# Nanobody substitutions against an Oscillatoriales thioesterase

Target, a thioesterase from Oscillatoriales: MTLEQDTLLETALTFTVKPYDIDITGFVSQIIVMRWIEDLRLDLFQQYFSLEQQLELGISPLIGKTRLEYHKPIKLFDLIEGRMWFSDMGSVKWIVKTELMVDDKISVTAKQTGCFIHVASHRLVAIPDNLVKKFATYSSGGMS

Starting nanobody, numbered sequentially rather than by an antibody scheme: EVQLVESGGGLVQAGGSLRLSCVASGITVEEALLAWYRQPPGNERDWVATIFYALIGYADSVKGRFTVSRDNAKNTLYLQMNSLEPEDTATYYCWDAWNDIWGQGTLVTVSS

All structures and binding outcomes here were predicted by computer, and none was measured.

## CDR2, CDR3 and the surface around target H122 and L124

After I56P+A97F+N99D, the binder was predicted to bind far more loosely than the starting design, which remained the running best. In CDR2, the backbone of I56 had hydrogen-bonded to target H122. In CDR3, A97 had grazed target K93 and L124, while N99 had no consistent partner. The variant could not be placed reliably on the target, so its contacts were unknown. Proline restricts the backbone and lacks an amide hydrogen, which may have disturbed CDR2.

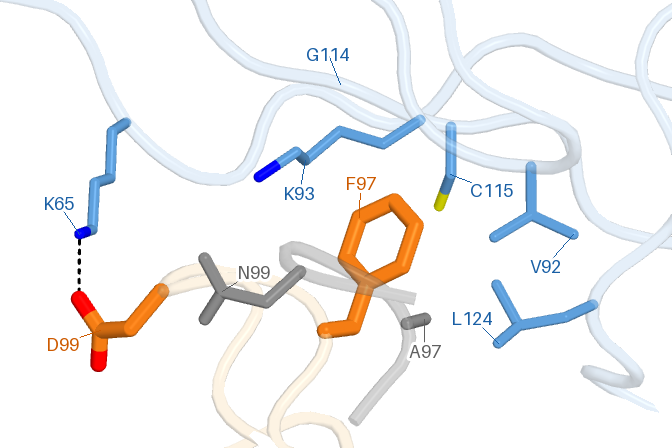
A97F+N99D, with old side chains in gray, new ones in orange and target residues, including V92, K93 and L124, in blue. In every panel, a dashed line is a polar contact in that particular model; a bond that most other predictions lack is treated as absent in the text.

The call for T50F+F52V+I56T was that predicted binding fell sharply. All three positions lay in CDR2: T50 had hydrogen-bonded to the backbone of target H122, F52 had rested on target L62 and G64, and I56 had supplied its backbone bond. No dependable complex emerged. Losing the hydroxyl at 50 or the ring at 52 could have mattered, since a flat ring suits the exposed backbone at a glycine.

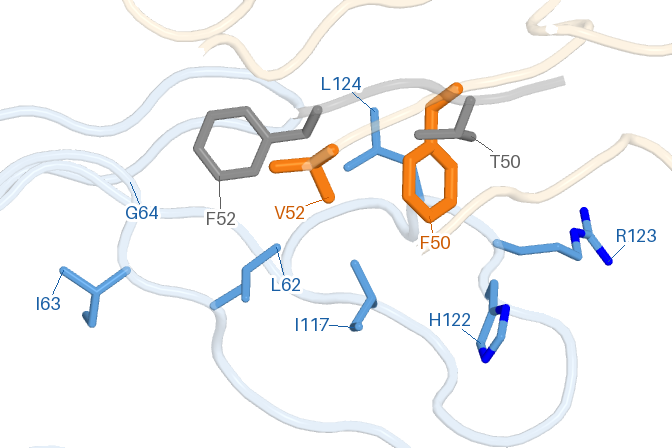
T50F+F52V beside target L62, G64, I117 and H122.

A35F+I56N+G57T was a large loss for predicted binding. A35 in CDR1 had just reached target L124, and G57 in CDR2 had brushed target S121 and H122, next to the bond made by I56. Two small residues grew and a hydrophobic one turned polar, but without a settled binding mode the contacts could not show which change hurt.

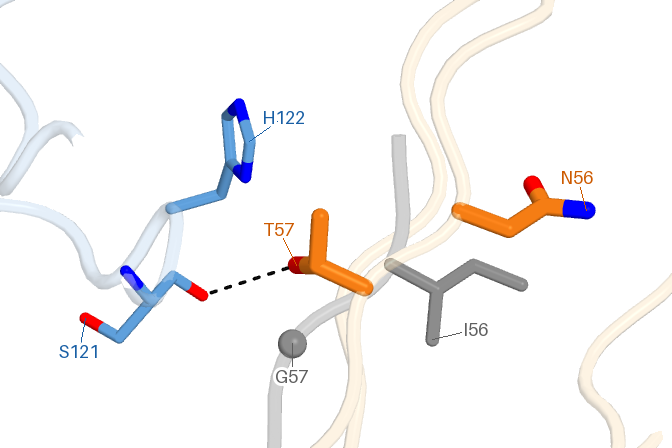
I56N+G57T near target S121 and H122.

After A35L+T50S, binding was expected to be much weaker. Leucine added hydrophobic reach where A35 had hardly met target L124. Serine kept a hydroxyl like the one T50 had offered near target H122, but lacked threonine's methyl group. Modest as these changes looked, the variant had no reliable placement, and no contact explained the size of the drop.

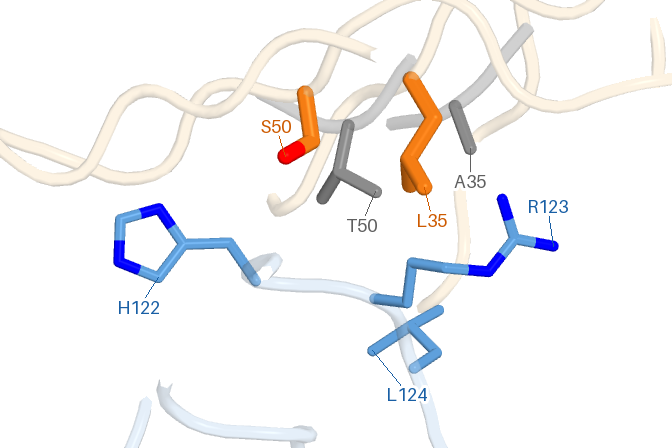
A35L+T50S alongside target H122, R123 and L124.

For W95I+A97M, the computed call was that binding went far down. W95 in CDR3 had lain against target V92 and L124, two hydrophobic side chains that a broad indole ring can span. Isoleucine may have been too small to cover both, or methionine too long for the place A97 held beside target K93 and L124. The variant's orientation was too uncertain to distinguish these ideas.

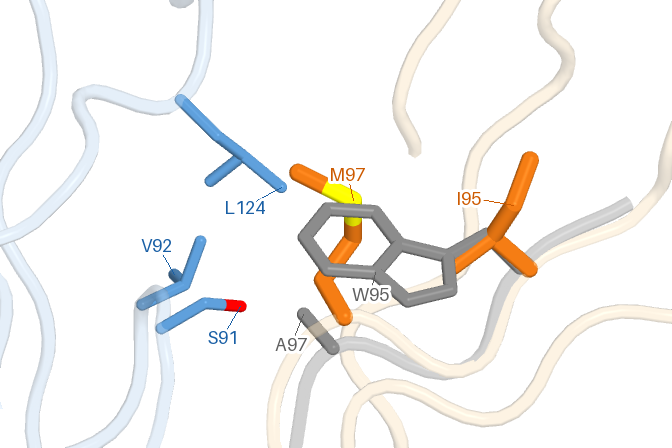
W95I+A97M laid onto the earlier design's pose, with target S91, V92 and L124.

F52I+I56S+G57Q was a heavy loss for modelled binding. It took away the ring that covered target L62 and G64, and put two polar side chains into the stretch of CDR2 beside target H122. No credible pose remained. Serine could in principle have kept the backbone bond at 56, so altered side-chain packing was one possible cause.

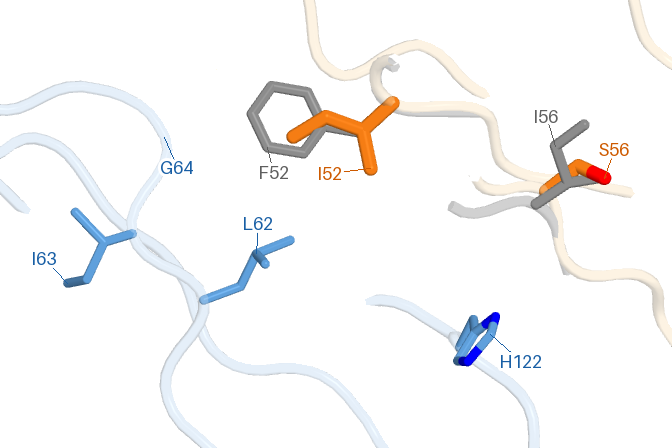
F52I+I56S overlaid on the earlier pose, near target L62, G64 and H122.

## CDR3 and the surface around target K93

After G57S+W98T, the binder was predicted to hold far less tightly. W98 had packed against target G64, K93, T113, G114 and C115, and its backbone had hydrogen-bonded to that same lysine. G57 had made only glancing contact with the target. The variant found no definite position. Threonine probably could not replace a large aromatic surface, although the serine's share was not separated out.

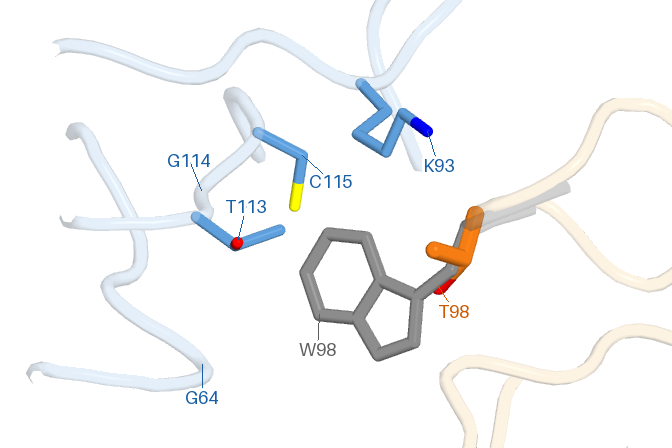
W98T placed on the earlier pose, among target G64, K93, T113, G114 and C115.

The call on A97F+W98F+D100S was a steep fall in predicted binding. This CDR3 variant kept a smaller ring at 98, added a second ring next to it, and removed the charge of D100, which had skimmed target S91. Its contacts could not be assigned with confidence. Crowding at 97, where even alanine had reached target K93 and L124, was a plausible cause.

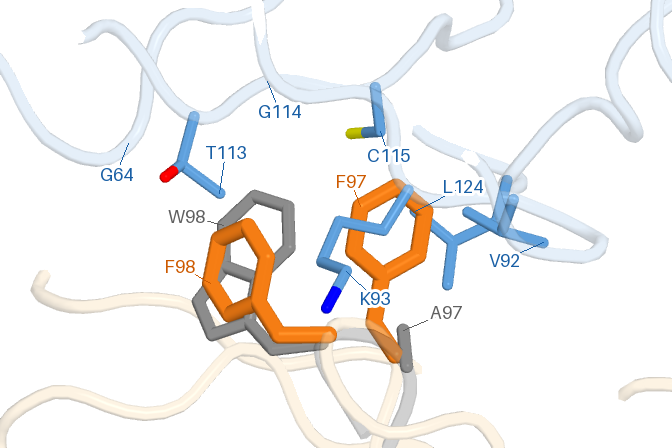
A97F+W98F superimposed on the earlier pose, with target V92, K93, C115 and L124.

A97F+N99D was a large predicted loss for binding. It repeated the first variant without the proline and again gave no trustworthy complex, so the CDR3 pair was damaging enough by itself. Because N99 had no steady contact, suspicion fell on the bulky ring near target K93 and L124, though the new negative charge could also have contributed.

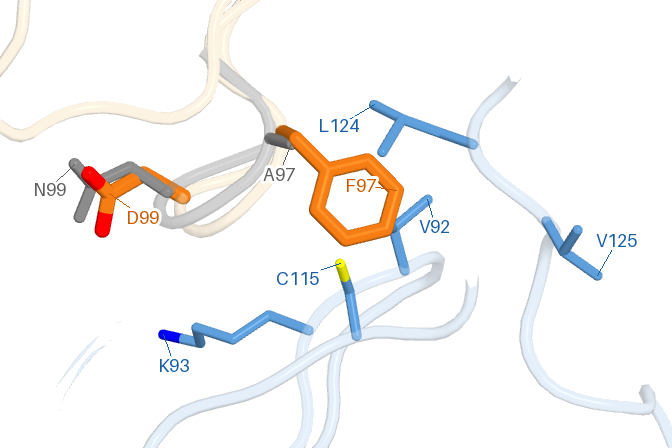
A97F+N99D laid onto the earlier pose, beside target V92, K93, C115 and L124.

## The three CDRs across the target's strands and H122 loop

After A35L+I56L, the binder was predicted to bind more tightly, and this variant became the running best. Where alanine had only grazed target L124, L35 now packed against it, and L56 kept the backbone hydrogen bond to target H122. The closer fit between two leucines was the likeliest source of the gain, though neither substitution was tested alone. A35L had fared badly together with T50S, which suggested that the serine had been at fault there or that L35 needed L56.

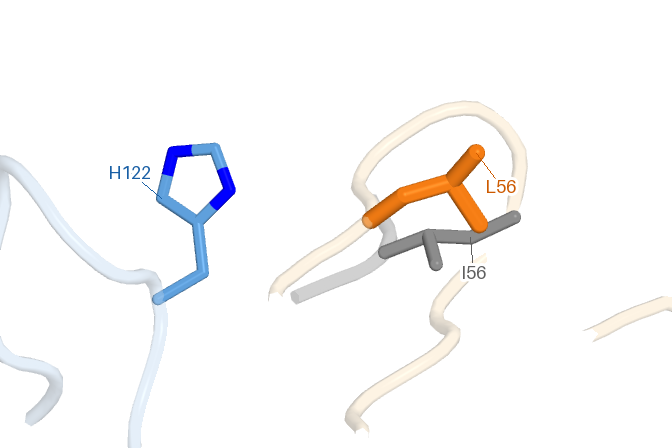
I56L next to target H122.

For F52E+L56W+W98F, the call was that modelled binding dropped far below the new running best. Glutamate put a charge where F52 had covered nonpolar target L62 and G64. Tryptophan added bulk beside target H122, and the ring facing target K93 shrank. No firm pose was obtained. Burying an unpaired carboxylate is generally costly, which made F52E a reasonable but unproven suspect.

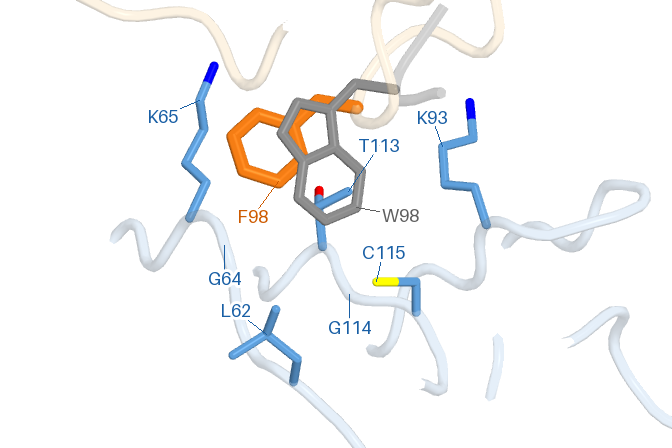
W98F among target G64, K93, T113, G114 and C115.

L35A+L56I+A97F was a major loss for computed binding. It undid both retained substitutions, giving up the leucine that packed against target L124, and so amounted to the starting design with A97F alone. The starting design had a defined interface and this variant did not. That was the clearest sign that phenylalanine did not suit position 97, probably for lack of room near target L124.

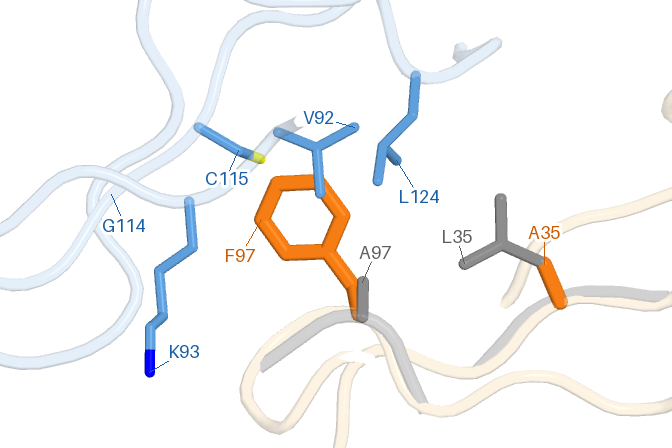
L35A+A97F overlaid on the earlier pose, with target V92, K93, C115 and L124.

After F52S+W95M+W98E, the binder was expected to bind much more loosely. Three aromatic residues went at once: F52 from target L62 and G64, W95 from target V92 and L124, and W98 from the patch around target K93 and G114. The variant could not be positioned with any certainty. Lost nonpolar coverage was the likely reason, and nothing showed the glutamate pairing with the nearby lysine.

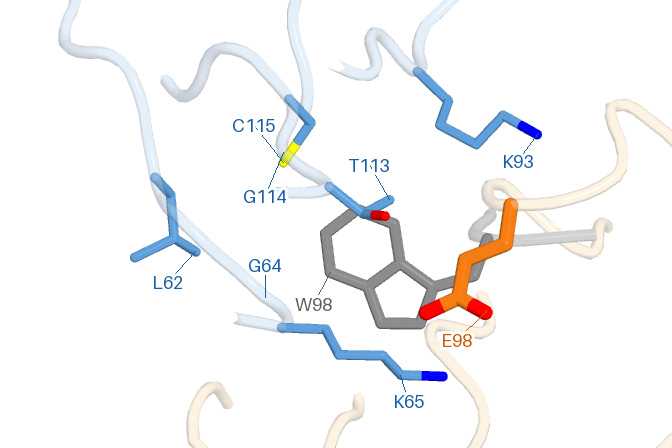
W98E near target K65, K93, T113, G114 and C115.

The call for T50I+L56G+G57M was that predicted binding went down steeply. The binder shifted, and positions 50 and 56 lost their hydrogen bonds to target H122 along with any steady contact. Binder L55 also stopped packing on that histidine. In exchange, M57 lay against target H122, which glycine had only brushed, and binder D46 formed a salt bridge with target R123. These gains apparently did not repay the losses, and glycine at 56 may also have loosened CDR2.

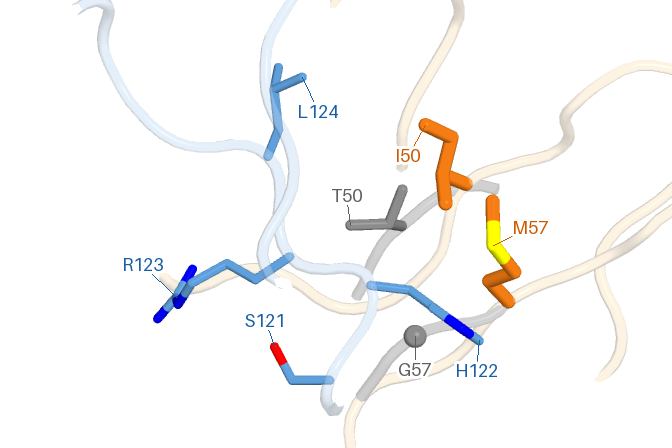
T50I+G57M beside target S121, H122, R123 and L124.

L35W+T50Y+W98H was a severe loss for predicted binding. Large rings replaced L35, which had fitted against target L124, and T50, which had bonded to the backbone of target H122. A smaller, more polar ring replaced W98 by target K93. Overfilling at 35 and 50 seemed possible, but there was no reliable complex in which to check it.

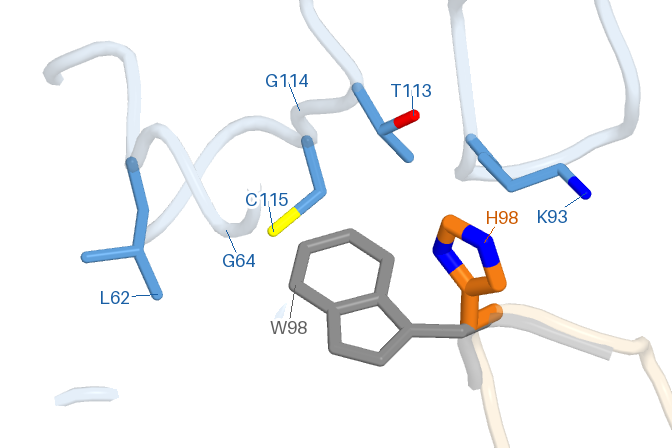
W98H set onto the earlier pose, with target G64, K93, T113, G114 and C115.

After L55D+G57R+W98F, the binder was predicted to bind more tightly, and the variant became the running best. Where G57 had scarcely touched the target, R57 packed against target I117 and H122 and hydrogen-bonded to the histidine. L55 had leaned on target H122, whereas D55 met target L62. F98 sat on target V92 and K93, without tryptophan's backbone bond or its wider coverage.

The binder also shifted as a whole. Its L33 gained contact with target C115, its F52 reached target G114, and its D46 formed a salt bridge with target R123. Binder W47 left target S121, and binder T50 and L56 lost their bonds to target H122. The methionine variant had lost the same bonds and gained the same salt bridge, so arginine's ability both to pack and to hydrogen-bond may have made the difference. No substitution was isolated, however, and W98F had also appeared in two much weaker variants.

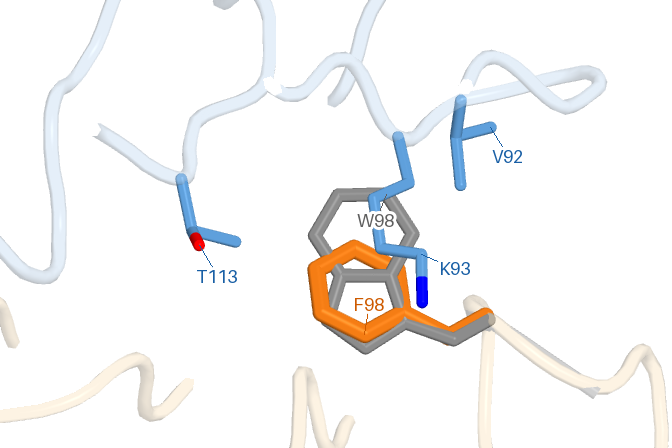
W98F with the old binder laid onto the new pose, beside target V92, K93 and T113.

## The whole interface

The best design overall carried A35L+L55D+I56L+G57R+W98F. It had a confidently modelled interface and was predicted to bind far better than the starting nanobody.

Final sequence: EVQLVESGGGLVQAGGSLRLSCVASGITVEEALLLWYRQPPGNERDWVATIFYADLRYADSVKGRFTVSRDNAKNTLYLQMNSLEPEDTATYYCWDAFNDIWGQGTLVTVSS

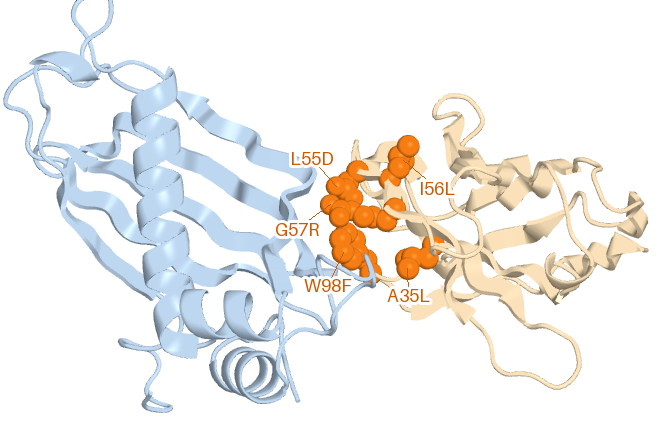
The final complex, with the target in pale blue, the binder in pale orange and the side chains that differ from the start as orange spheres.

The predictions favored hydrophobic, largely aromatic coverage of the target's strands and neighboring loops. Binder F52 covered target L62, G64, G114 and C115, while binder Y53 lay on target G64 and K65. Binder L33 and W95 both met target L124, and a medium-sized leucine at binder position 35 accompanied a gain. Position 98 carried an aromatic ring against target K93 in every running best, with phenylalanine succeeding only alongside D55 and R57.

At target H122 and R123, the predictions favored packing combined with polar contacts. These came from a long, hydrogen-bonding arginine at binder position 57 and from two framework residues, aromatic W47 and acidic D46. The original hydrogen bonds from binder positions 50 and 56 were dispensable in that arrangement.

The predictions disfavored bulk at binder position 97 most clearly. Variants also fared badly whenever they had non-aromatic residues at 52, 95 or 98, large rings at 35, or a replacement for T50. Those substitutions always came with others, so they are best treated as cautions rather than separately established rules.